Engineer: How does a binder grip a site where hydrophobic side chains and exposed backbone sit among acidic residues? That is the problem our nanobody faces on acyl carrier protein from Bacteroidia.

The target sequence is: MITKDKVQSKLIDFLCCQFLVEESDIELEESLIDTGIIDSMGLIEIAFYIEKEYSFKVTEVMMNSANFGSVYKIVDFITNQSLLLGRIG

The starting nanobody is: QVQLVEYGGGSVQAGGYLRLSCVASGSSLSKYAAGWYRQAPGKERELVASIYPSGDFFYADSVKGRFTISRDNAKNTVYLQMNSLKPEDTAVYYCAASLGRGRSGGYWGQGTQVTVSS

In silico complex, binder last:
């Protein structure tokens, strides 16, 4: 069973390890690019992480600010995509 | 532009110790997050320890209490003191430094081999 708390925790762990940042540097409601956590290549790395971890394709069209504009939005995107595909009960 | 060179790798028996050094040139490390990663054959590269400009640090659970990361800004060097070494610690160890701008803001050393025999 996928919960938003677990999705968020795993994403934060990935960001910290992948980009060598502290959890306290990550503002959950703010753009990861604007706050300097990642650059545009970092968004692609997040997309690959999502594909690997949750087993669904992330297309370039999906990589917009509504879906990737913050940690909260990425968590919602992952959760909603998993529900639409019937991957969670 | 930062160049990183690791020193201090080698072979030791289980229970032994090593001290790795990561010497930076081209820019001061004082504003960088710095970390040590390791990669064993057939395994993914993993973060072992990191130290941040804030002075905070992180350790992977597998090394807590045995490894200590530190920074000497005057020598532009980051250290990893590795005590109570286990065969499971055998890997190539890489130094990394980042300003938090994803892959494009990060720098990596070429790695140094650590081998721990039982």

Analyst: It has to cover the greasy parts while accommodating the polar groups around them. The structures here are models, so every effect on binding is a prediction rather than a measurement. Numbering runs sequentially along each chain, with no antibody scheme.

Engineer: Start with A34L and D56S. The binder's A34, in CDR1, grazes target L20, and D56, in CDR2, lies close to target E22.

Analyst: Predicted affinity rises, and this variant becomes the current lead. L34 still only grazes L20, and S56 lightly touches E22. Removing a negative charge beside a glutamate probably relieves repulsion, though the two substitutions are not tested separately.

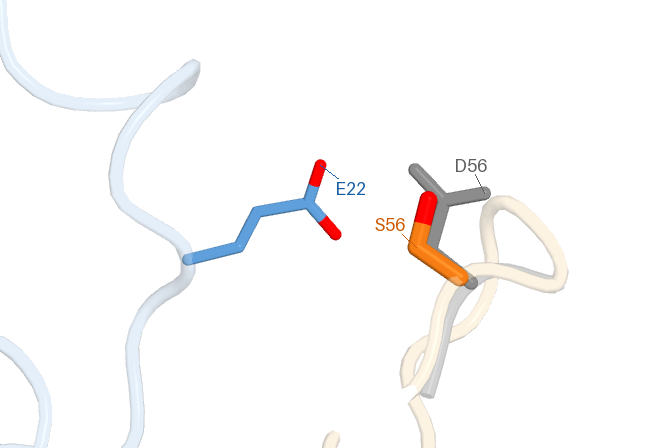
D56S beside target E22, with the old side chain in gray, the new one in orange and target residues in blue. Dashes in these pictures mark polar contacts in a single prediction; the description keeps to bonds found in a majority of the models.

Engineer: What about F58M and S98R? F58 in CDR2 has no steady target contact, and S98 in CDR3 rests against target L20.

Analyst: Computed binding goes up, so both carry forward. M58 packs on target C16. R98 lies against L20 and V21 and hydrogen-bonds to the backbone of F19, G36 and I37. Arginine plausibly suits this spot because its long stem covers hydrophobic residues while its tip reaches backbone carbonyls, but methionine may contribute too. The binder gives up L47's contact with L20 and R101's backbone hydrogen bond to G36.

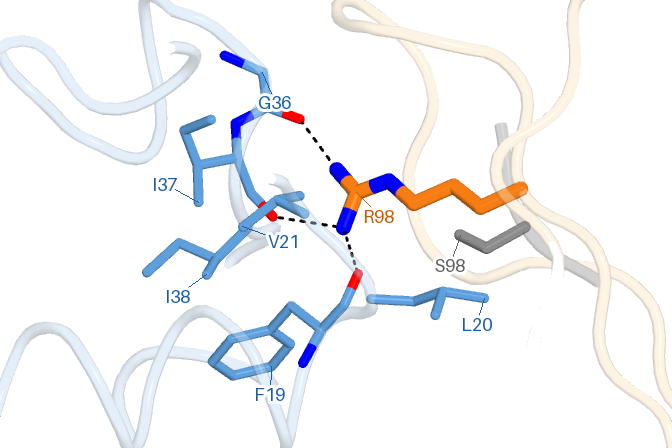
S98R with target F19, L20, V21, G36, I37 and I38.

Engineer: And G106I? That CDR3 glycine makes no lasting contact with the target.

Analyst: The variant is predicted to bind more tightly and becomes the current lead. I106 packs against target F19, while the binder's A33 eases off L20 and S104 off D39. This substitution comes alone, so the gain is its own, probably from covering an aromatic ring that glycine cannot reach.

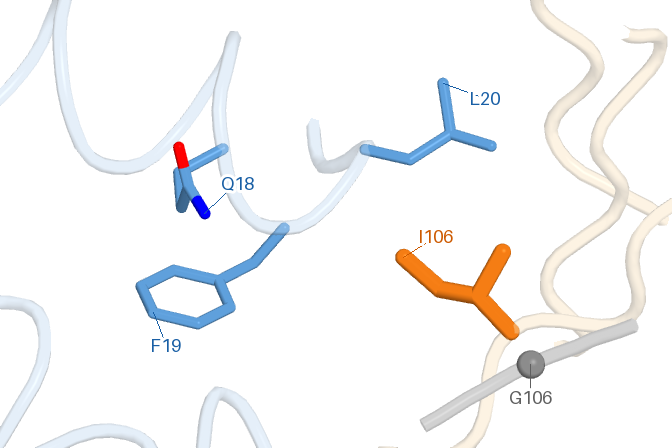
G106I with target Q18, F19 and L20.

Engineer: Take R98H with S104G. R98 bonds to the backbone of target F19, G36 and I37, and S104, also in CDR3, now rests on target I38.

Analyst: Predicted affinity falls, and neither is kept. H98 retains the F19 bond and L20 packing but loses V21, G36 and I37. G104 has no steady contact, and M58 leaves C16. Histidine seems too short to span both target segments, although losing the serine may also matter.

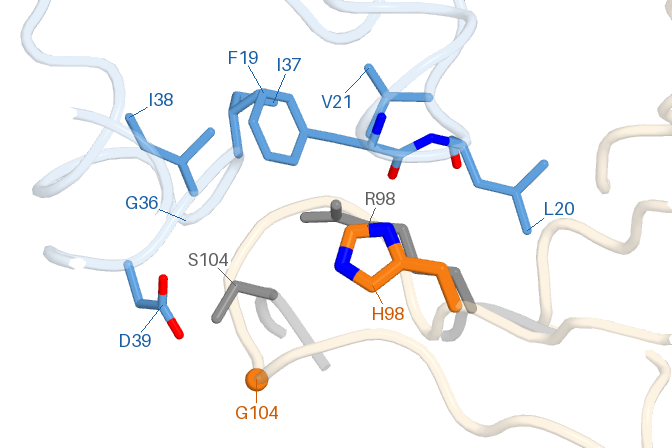
R98H and S104G with target F19 to V21 and G36 to D39.

Engineer: How do A33T and S54N fare? A33 in CDR1 just brushes target L20, and S54 in CDR2 hydrogen-bonds to target E22.

Analyst: Computed binding goes down sharply. T33 packs on L20, as do the binder's Y37 and I106, but N54 only skims E22 and M58 loses C16. The missing hydrogen bond or crowding at position 33 could be responsible, and the extra contact with L20 does not compensate.

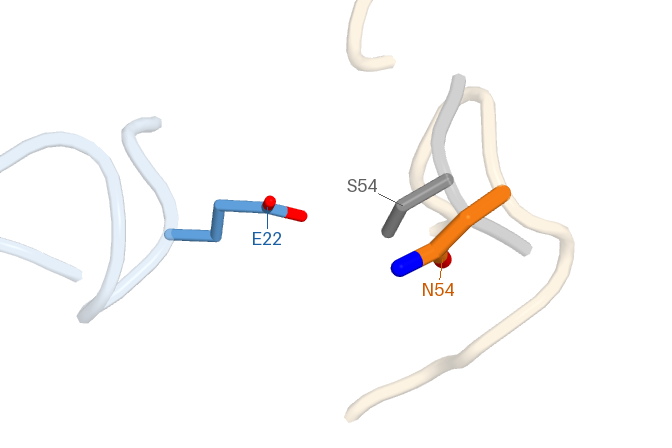
S54N beside target E22.

Engineer: Suppose we combine A33V and A97I. Both alanines, the second in CDR3, lie at the edge of contact with target L20.

Analyst: Predicted affinity decreases by a large margin. V33 and Y37 pack on L20, while I97 hardly touches it. The binder's R101 gains contacts with G36 and the backbone of I33, and S104 loses I38. These contacts do not explain so large a loss, though the branched side chains may fit poorly within the nanobody.

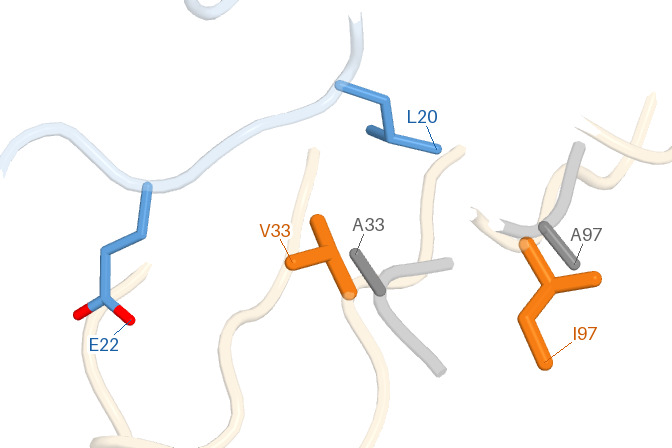
A33V and A97I with target L20 and E22.

Engineer: What happens with L29I and Y52L? L29 in CDR1 has no steady target contact. Y52 in CDR2 packs on target V21 and E22 and hydrogen-bonds to the V21 backbone.

Analyst: This variant is predicted to bind far more weakly. The pose shifts, placing L52 on C16 and C17, while I29 stays out of contact. The framework residues Y37 and L47 move from C17 to Q18, and S54 loses its bond to E22. Leucine lacks tyrosine's ring and hydroxyl, which probably help hold the binder in register.

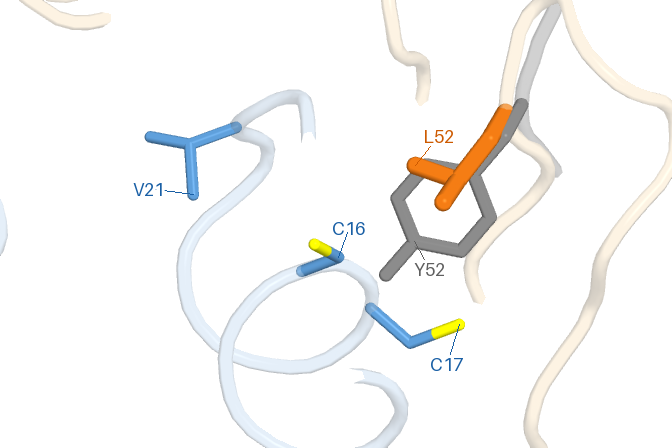
Y52L with target C16, C17 and V21, the old binder laid onto the new pose.

Engineer: Consider R98Y and G102A. R98 bridges the target's F19 and I37 segments, and G102 in CDR3 grazes T35 and G36.

Analyst: Predicted affinity falls steeply. No reliable pose emerges, so there are no new contacts to interpret. A rigid tyrosine is unlikely to reproduce arginine's spread of hydrogen bonds, and alanine could also restrict the loop.

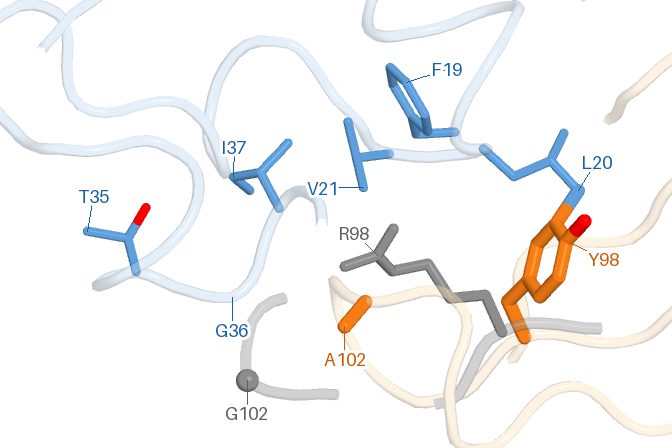
R98Y and G102A with target F19 to V21 and T35 to I37.

Engineer: What of A33L with I106L? A33 brushes target L20, and I106 sits against target F19.

Analyst: Computed binding goes down a long way, and the model cannot place the binder with confidence. Every enlargement of A33 so far accompanies a large loss, which suggests limited room there. I cannot separate that from the change in branching at 106.

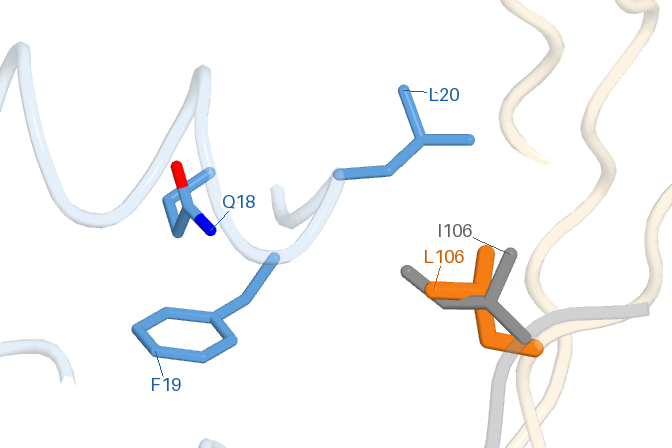
I106L with target Q18, F19 and L20.

Engineer: And R103S alone? This CDR3 arginine makes only glancing contact with target G36.

Analyst: Predicted affinity is essentially unchanged, so the current lead stays. S103 has no steady contact. Even on an acidic target, a positive charge apparently adds little without a partner in reach.

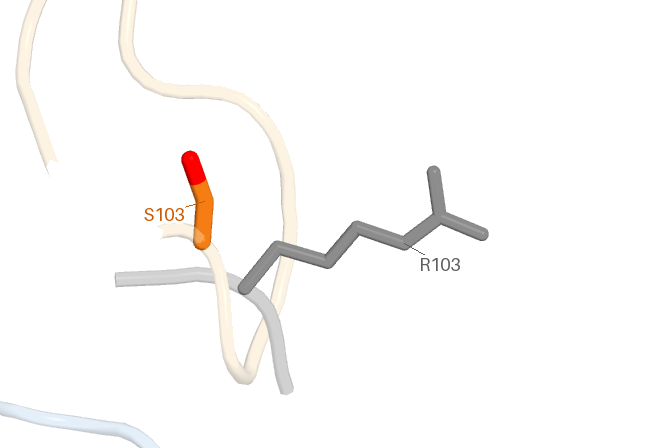
R103S, with no target residue close enough to be drawn.

Engineer: Now pair A33T with Y52V. The alanine skims target L20, while the tyrosine holds V21 and E22.

Analyst: Predicted affinity decreases greatly. T33, Y37 and I106 pack on L20, and V52 touches E22 but loses V21. The binder's S54 and S56, both hydrogen-bonded to E22 in the current lead, lose those bonds, and M58 leaves C16. Tyrosine may position the neighboring serines, though T33 remains a suspect too.

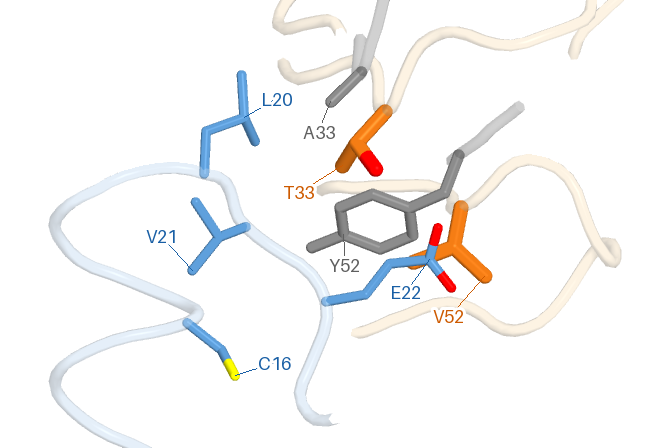
Y52V and A33T with target C16, L20, V21 and E22.

Engineer: How about Y52D and S104A? Y52 lies on target V21 and E22, and S104 on target I38.

Analyst: The pair is predicted to bind much more weakly, with no dependable pose. Aspartate removes the ring and would put a negative charge near E22. That seems a likelier cause than the small change at 104, but neither is isolated.

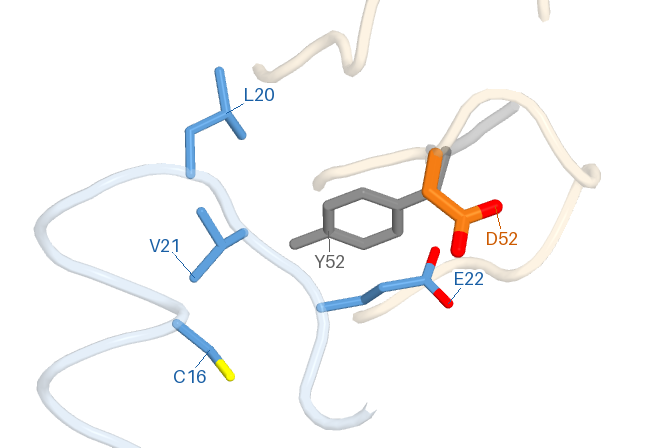
Y52D with target C16, L20, V21 and E22, the variant laid onto the earlier design's pose.

Engineer: What do G35F and A97W do? The binder's G35, in CDR1, and A97 each make faint contact with target L20.

Analyst: Computed binding goes down heavily, and the prediction settles on no convincing arrangement. These small residues probably leave space for L20, and large aromatic rings could fill it or disturb the nanobody's own packing.

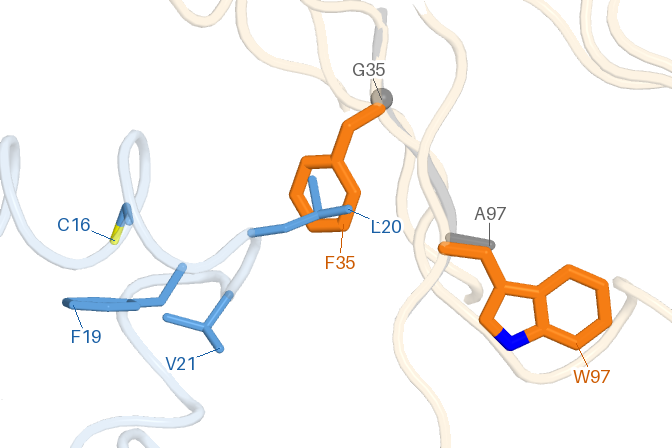
G35F and A97W with target C16, F19, L20 and V21, the variant laid onto the earlier design's pose.

Engineer: Take R98G and S104N. R98 has its backbone bonds and packs on target L20, V21 and I37, while S104 touches I38.

Analyst: Predicted affinity falls. G98 merely grazes L20, though N104 gains a hydrogen bond to D39 and A33 settles onto L20. Those additions apparently cannot replace what the arginine supplies.

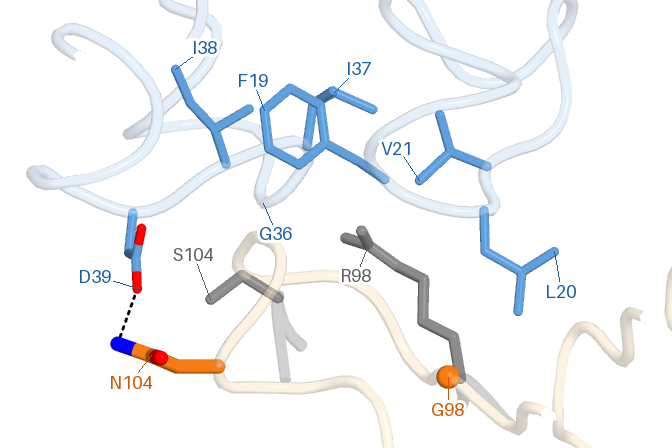
R98G and S104N with target F19 to V21 and G36 to D39.

Engineer: And Y52I with I106P? Y52 engages target V21 and E22, and I106 covers target F19.

Analyst: Predicted affinity decreases markedly. The pose shifts, with I52 on C16 and P106 on L20. Y37's backbone bond moves from C17 to Q18, L47 leaves C17, and S56 loses E22. The resemblance to the Y52L shift suggests that an aliphatic side chain cannot hold the register, although proline may also distort CDR3.

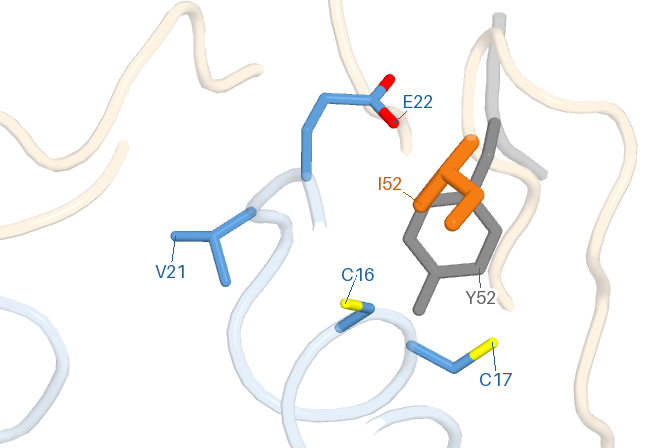
Y52I with target C16, C17, V21 and E22, the old binder laid onto the new pose.

Engineer: What about A96V and G102H in CDR3? A96 lightly touches target L20, and G102 skims T35 and G36.

Analyst: The variant is predicted to bind more weakly. V96 packs on L20 and H102 on G36, but Y52's backbone bond moves from V21 to C16. R98 loses its bond to G36, and S56 its bond to E22. The added bulk seems to gain packing at the expense of well-placed hydrogen bonds.

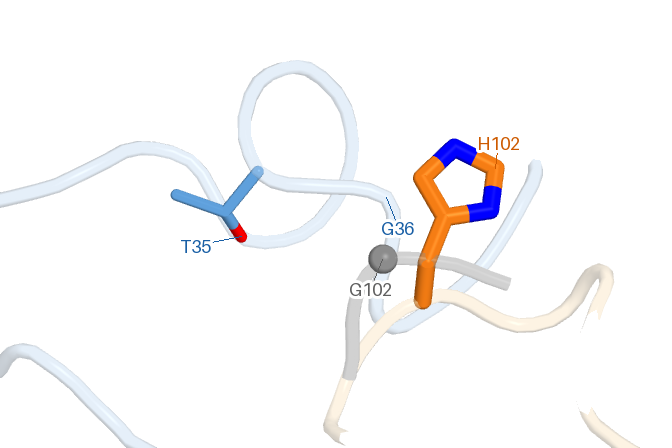
G102H with target T35 and G36.

Engineer: And R103T, replacing the arginine that brushes target G36?

Analyst: Computed binding holds about level, and the substitution is not kept. T103 brushes G36 just as lightly. Together with R103S, this suggests the side chain contributes little.

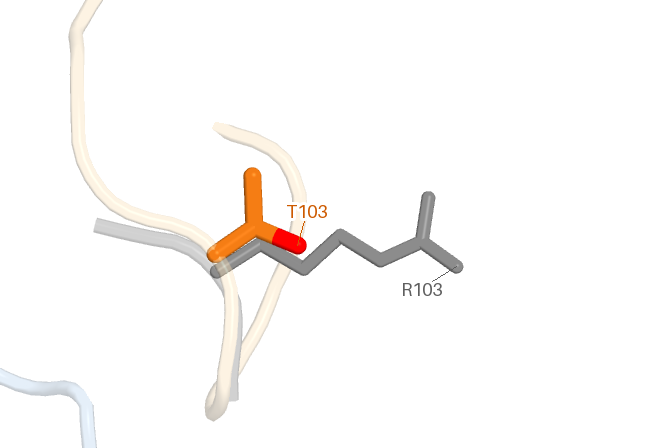
R103T, with no target residue near enough to appear.

Engineer: Which design comes out best overall?

Analyst: The one carrying A34L, D56S, F58M, S98R and G106I. It is predicted to bind far more tightly than the start, with moderate confidence in the modeled interface.

Its sequence is: QVQLVEYGGGSVQAGGYLRLSCVASGSSLSKYALGWYRQAPGKERELVASIYPSGSFMYADSVKGRFTISRDNAKNTVYLQMNSLKPEDTAVYYCAARLGRGRSGIYWGQGTQVTVSS

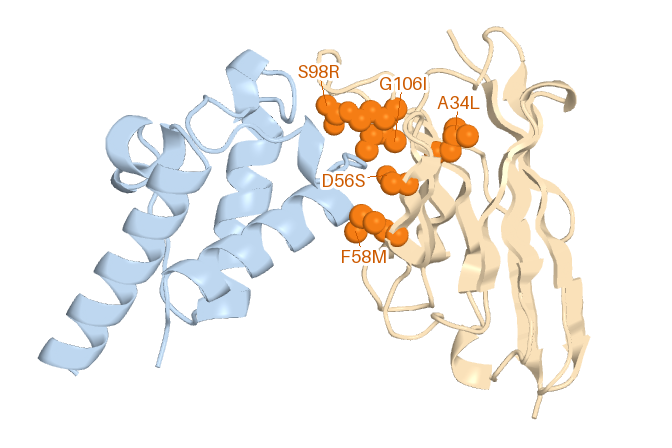
The whole final complex, with the target in pale blue, the binder in pale orange and side chains that differ from the start as orange spheres.

Engineer: So what does this target want from a binder?

Analyst: The predictions favor arginine at binder position 98, spanning the target backbone at F19, G36 and I37, and tyrosine at 52, holding V21 and E22. They favor small, neutral hydrogen-bond donors at 54 and 56 beside E22, isoleucine at 106 against F19, and possibly methionine at 58 against C16. The binder's Y37 and L47 hold C17, and S104 rests on I38. R101 contacts D25 and forms a salt bridge with E27, though no variant tests it.

They argue against negative charge near E22, replacing Y52 or R98, and enlarging binder positions 33, 35, 96, 97 or 102, while 103 tolerates small polar residues. Most of that evidence comes from paired substitutions, but the pattern favors leaving room for target L20 and preserving the hydrogen bonds around it.